The target was a bacterial cupin domain protein.

Target sequence: MSAAYLHIADLCREAQPPENGILSRTIYQDDRIKAVLFGFAAGQELSEHTASTPATLQFLSGEATLLLGEDEKPAGPGTFVQMGAGLKHAIHAKTPTVMLLLLHKDKA

Starting antibody Fv, numbered sequentially along each chain: VH: EVQLVQSGAEVKKPGSSVKVSCKASGGNFNLHTYSWVRQAPGQGLEWMGGILSILNIINYAQKFQGRVTITADESTSTAYMELSSLRSEDTAVYYCARKSLKFAGIDSWGQGTLVTVSS VL: NFMLTQPHSVSESPGKTVTISCTRSSGNKYKTYFYWYQQRPGSAPTTVIYRNDKRPSGVPDRFSGSIDSSSNSASLTISGLKTEDEADYYCQSFDSNVGEDVFGGGTKLTVL

The predicted pose of the binder on its target:
């Protein structure tokens, strides 16, 4: 049985950007939500994709460029994005970057 | 420069399954979406589905839901597509394709795998 | 769910210009790019236009793409036609209503 809550004092410490590549770490998952923490080395890209569910991006450190549908947006600490299902998106880290992804699982 | 090398041609009987592989070179396999597209003889291109393995996101075309299974093995940089309950209409060339951030879509195609379904 | 409609075939003489159309049959939840692929007989497709109007490295600048939002359509234009341009051309776009890539039916280009 899971505890009543999950507490992580500092998300940036849980997925510090590696020297090369991207670190990903699922920090929480249940029937309603999946939380994945990313640490991007500078220059790393996550290619275009979509999810069948709504998604939230929260940037915690570093500087990145987002492709949201056809729109390019800058991202840095405090940047928040809420996306509907089916929106194509991609991420390019300019500096070492930490980002939280929340995938929202809906049932019909 | 990425290259996508697919497994060889197959001849299958109706009712059986086929599993086609697509090995990617050039690194960063788990960061790219790999899509499967088929082409029946004399016909156009038809999207079947795709996988982005770092997120375990797998999407299937509604037409193939329930018959197609798409997987990936990050340790060998290989994507797989398995189509079950084969019929003669499934005779086609099956392509894998890689998506990239720059293209926001397909930037590379495999050489194709001919699957022939005949009794 | 939309379909992408292309003419079945087009033909034109060497040195001339051809335009191949691609029209979505219905609306899209979000704006999505159009893409164009060239397929020579017996070969895999190759990307010739991405993100509406951009060319991959190695694709000649006589290939161009455009969109027309008012008619929900895209066009591939090939100027200065060469015999090596004879191929099938497919447009493709993403259907964000259902989360699927959609290809047009293809256009056979003949260079006379």

All structures described here, and all gains, losses and neutral effects, were computed rather than measured.

In the first trial, the predicted effect of VL S96E on binding was strongly negative. The serine, in CDR-L3, had only grazed target G86, and the variant could not be placed reliably on the target. So slight a contact explained little, although a longer, charged side chain may have been hard to accommodate beside this loop.

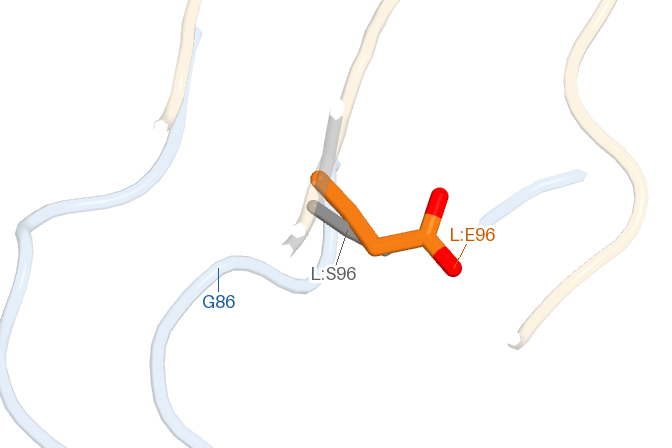
VL S96E near target G86, with the old side chain in gray, the new one in orange and the target in blue. Dashes in these pictures mark polar contacts in a single prediction; the text goes by what most predictions agree on, which may be fewer bonds.

With VH T33R applied, binding was predicted to be reduced. In CDR-H1, the threonine had hydrogen-bonded through its backbone to target S47 and had also bonded to the backbone of target E48. The variant gave no dependable model, but arginine was plausibly too long for such a close polar fit.

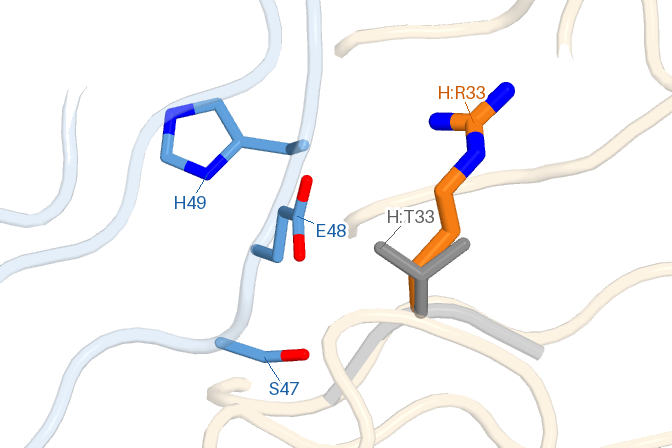
VH T33R with target S47, E48 and H49.

The VH I54W variant fell far below its parent, still the starting design, in predicted binding. The CDR-H2 isoleucine had rested against target strand residues S24 and F38. The placement of tryptophan was uncertain, and its bulky ring may have exceeded the space available.

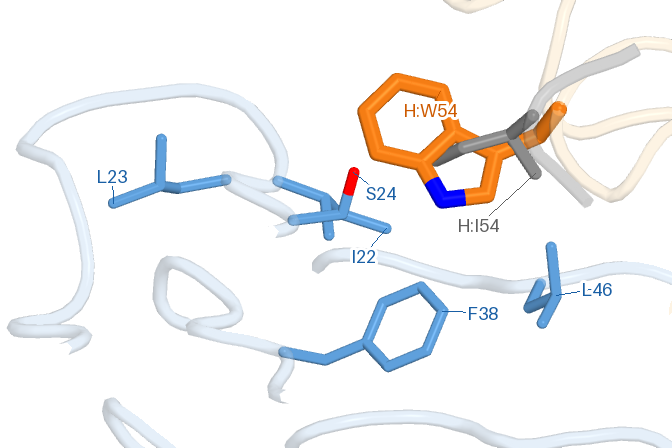
VH I54W with target I22, S24, F38 and L46.

In the VL Y30V variant, the modelled hold on the target was much weaker. The CDR-L1 tyrosine had lain against target loop residues G86 and L87. No reliable complex emerged with valine, which probably could not cover the surface that a flat ring had.

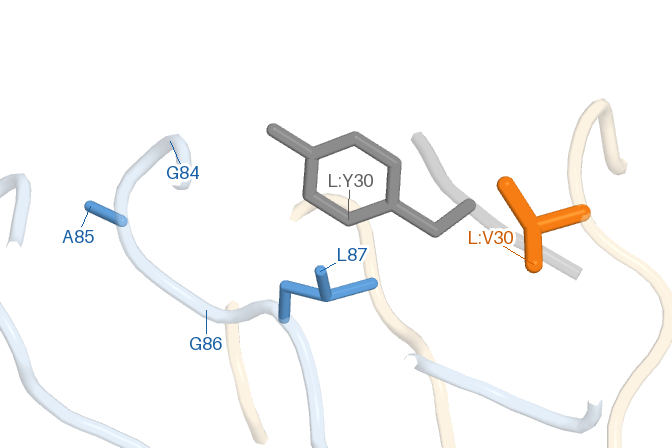
VL Y30V beside target residues G84 to L87.

The computed effect of VH N59H was about neutral. In CDR-H2, asparagine had just reached target T50, whereas histidine hydrogen-bonded to both its backbone and its side chain. Elsewhere, VL K31 lost its salt bridge to target E70, perhaps offsetting the gain. The substitution was not retained.

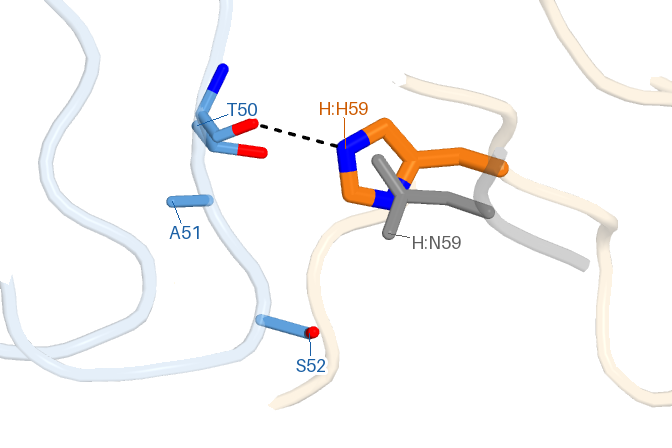
VH N59H with target T50, A51 and S52.

With VL Y33F in place, predicted binding was enhanced. The CDR-L1 tyrosine had both leaned on target E70 and hydrogen-bonded with it, and phenylalanine kept only the packing. The contacts did not explain the gain, though they suggested that the ring mattered more than the hydroxyl. This variant became the parent.

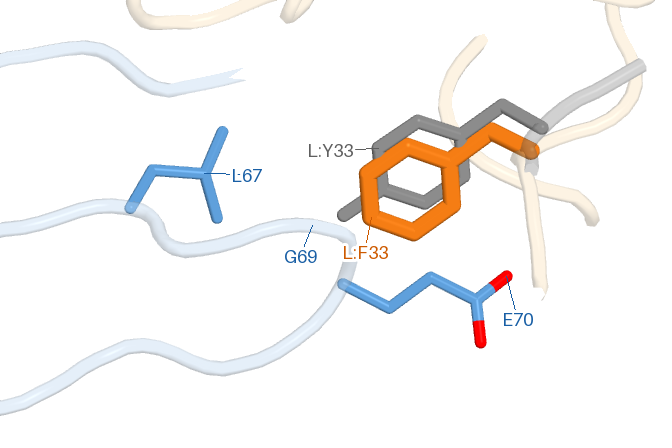
VL Y33F with target L67, G69 and E70.

The VL R51V variant was predicted to bind far less well than the new parent. The substitution removed a salt bridge between CDR-L2 and target E72 and left the binding geometry unresolved. Loss of the charge pair was a likely cause.

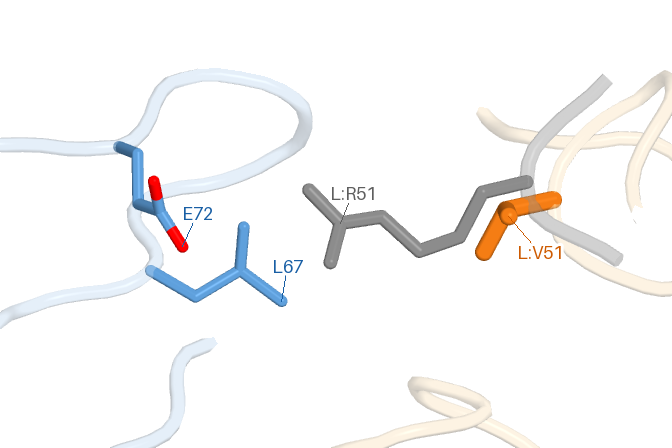
VL R51V with target L67 and E72.

In the VL Y30L variant, the computed hold was much weaker. Leucine replaced the ring that had covered target G86 and L87, and no trustworthy arrangement was found. It is larger than valine and also nonpolar, so hydrophobicity alone appeared insufficient here.

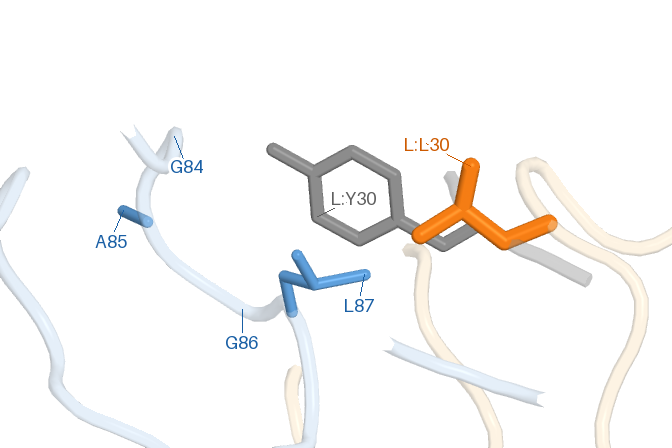
VL Y30L beside target residues G84 to L87.

The effect of VL Y30E on predicted binding was strongly negative. Glutamate put a charge where the ring had met target G86 and L87, and its own contacts could not be established. Taken together, the valine, leucine and glutamate variants implied that this loop favored the broad aromatic face of tyrosine.

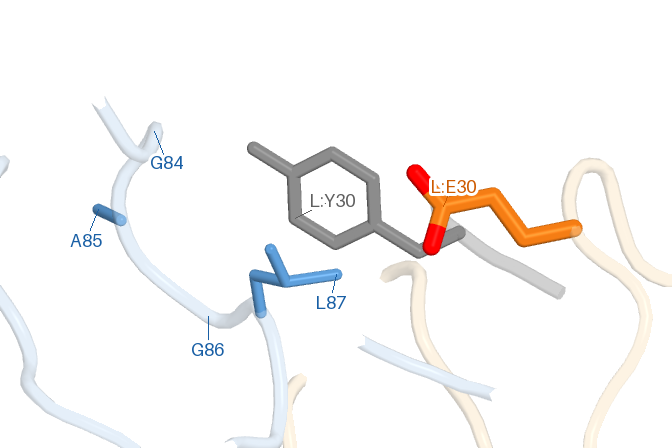
VL Y30E beside target residues G84 to L87.

With VH A104G applied, binding was expected to decrease. In the parent, this CDR-H3 alanine lightly touched target E48, L67 and K88. Glycine formed a backbone hydrogen bond to target K88, and VL F33 gained contact with target L67. These additions did not account for the decline, which may have reflected greater loop flexibility. Alanine was kept.

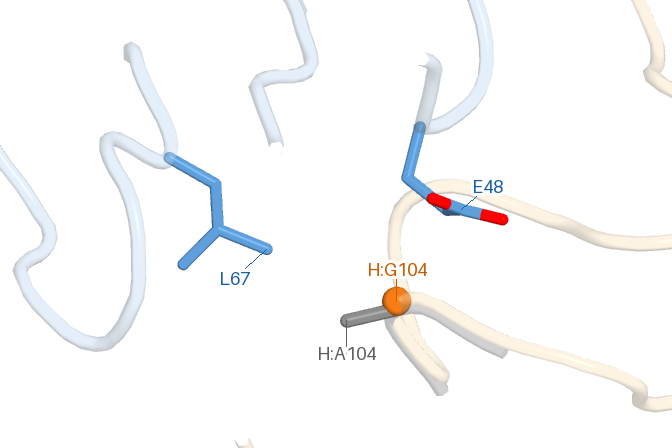
VH A104G with target E48 and L67.

The VL R51G variant underperformed the parent in modelled binding. Like valine, glycine could not pair with target E72 and gave no well-defined complex. Both results pointed to the value of the salt bridge, although the contacts did not show why glycine cost less.

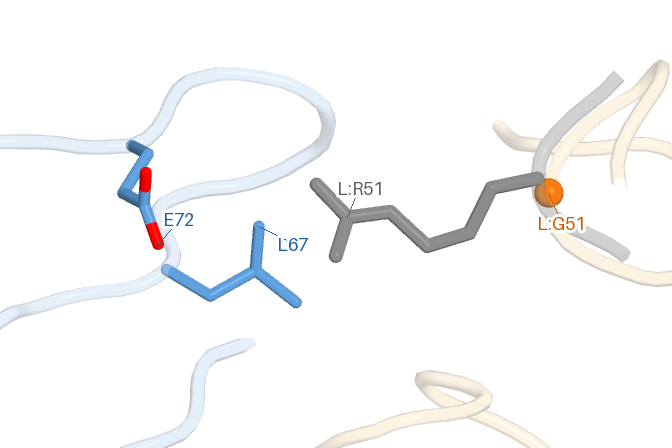
VL R51G with target L67 and E72.

In the VH L101F variant, the predicted hold on the target was stronger. The CDR-H3 leucine had sat against target E45, A90, I91 and H92. Phenylalanine kept those contacts, extended to target T65, L66 and L67, and made a backbone hydrogen bond to target E45. In addition, VH N28 hydrogen-bonded to target Q44 and VH H32 settled against target E45. The larger ring seemed to cover these strands more completely, and it joined VL Y33F in the parent.

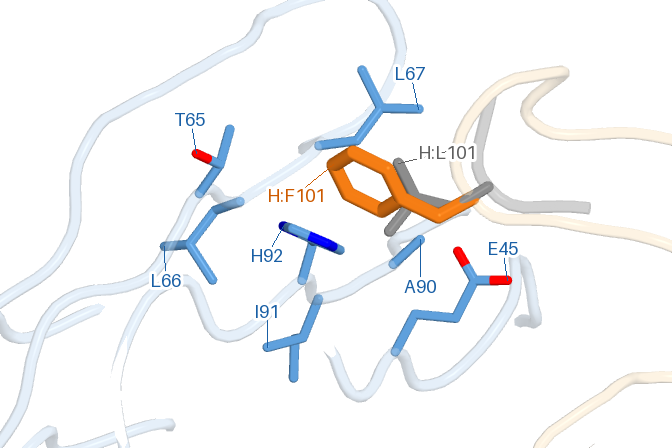
VH L101F with target E45, T65 to L67 and A90 to H92.

The predicted effect of VH S100N was essentially neutral. At this CDR-H3 position, serine and asparagine alike only skimmed target E45, S47 and E48, so the amide apparently found no useful partner. The parent was unchanged.

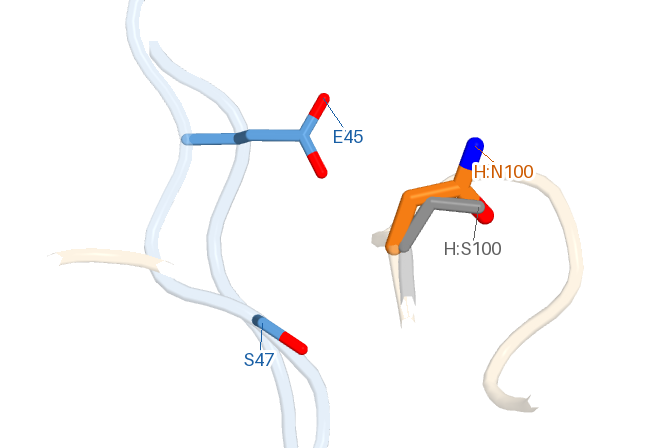
VH S100N with target E45 and S47.

With VH S100T applied, computed binding was roughly maintained. Threonine made the same marginal contacts as serine, and a new contact between VL F33 and target L67 brought no evident benefit. The position seemed tolerant of small polar residues, and serine stayed.

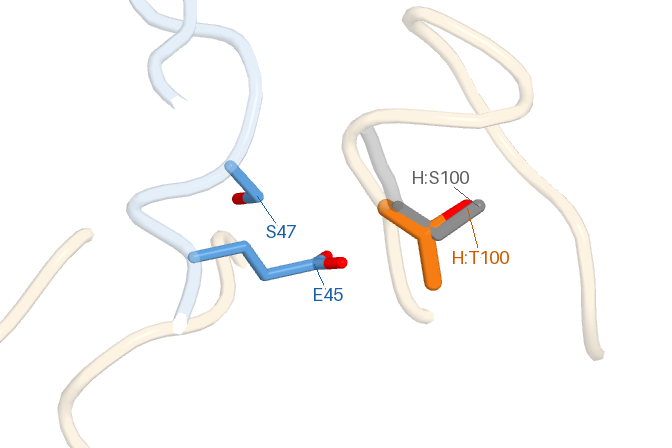
VH S100T with target E45 and S47.

The VH L31A variant far outperformed the parent in predicted binding. In CDR-H1, leucine had contacted target I22, whereas alanine lay against target L46. Both formed a main-chain hydrogen bond with the backbone of target S47. The smaller side chain may have let the loop seat with less strain, though the exchange of contacts hardly explained so large a gain. The substitution was carried forward.

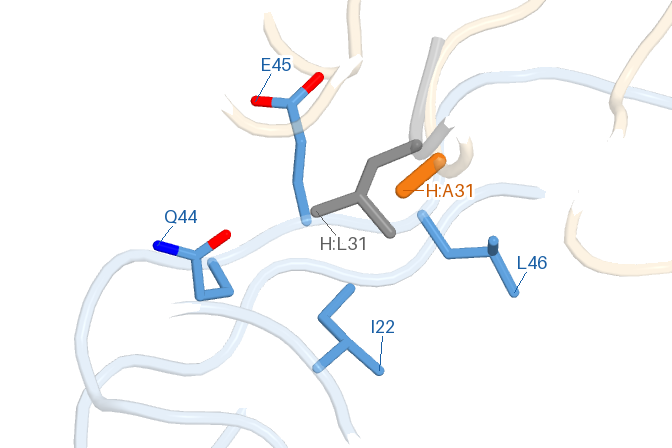
VH L31A with target I22, Q44, E45 and L46.

In the VH F101L variant, the modelled hold was much weaker than the parent's. Restoring leucine preserved packing with target E45, A90, I91 and H92, but gave up that with target T65, L66 and L67, along with the hydrogen bond to target E45. VH H32 also lost its packing against target E45. The reversal supported the inference that the ring's wider reach mattered, and phenylalanine was retained.

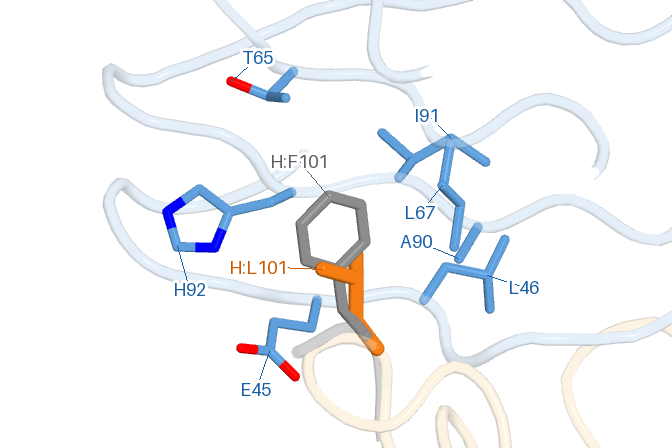
VH F101L with target E45, T65, L67 and A90 to H92.

The best design of the series combined VH L31A, VH L101F and VL Y33F, and was predicted to bind far better than the starting Fv.

Its sequence: VH: EVQLVQSGAEVKKPGSSVKVSCKASGGNFNAHTYSWVRQAPGQGLEWMGGILSILNIINYAQKFQGRVTITADESTSTAYMELSSLRSEDTAVYYCARKSFKFAGIDSWGQGTLVTVSS VL: NFMLTQPHSVSESPGKTVTISCTRSSGNKYKTFFYWYQQRPGSAPTTVIYRNDKRPSGVPDRFSGSIDSSSNSASLTISGLKTEDEADYYCQSFDSNVGEDVFGGGTKLTVL

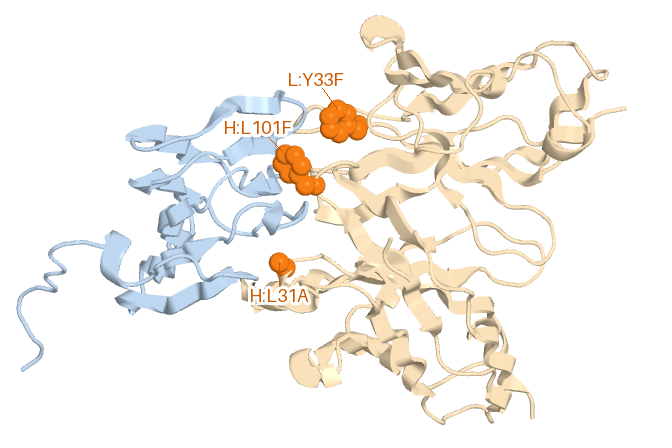
The whole final complex, with the target in pale blue, the binder in pale orange and the side chains that differ from the start as orange spheres.

Overall, the predictions favored aromatic side chains at three sites: phenylalanine at VH 101 across the target strands bearing E45, T65 to L67 and A90 to H92, tyrosine at VL 30 over target G86 and L87, and phenylalanine at VL 33 against target E70. Along target L46 to E48 they favored compact residues, with alanine at VH 31 and threonine at VH 33 making hydrogen bonds that involved the backbone. They also preferred isoleucine at VH 54 beside target F38, and arginine at VL 51 opposite target E72. Further packing by VH L52, VH L55 and VL F94, and a salt bridge from VH K99 to target E48, appeared in the model but were not tested by substitution.

The predictions disfavored extra bulk at VH 31, 33 and 54, loss of the ring at VL 30 or VH 101, removal of the charge at VL 51, glutamate at VL 96 and glycine at VH 104. The polar exchanges at VH 59 and VH 100 made little difference, and added hydrogen bonds alone were a poor guide to predicted binding.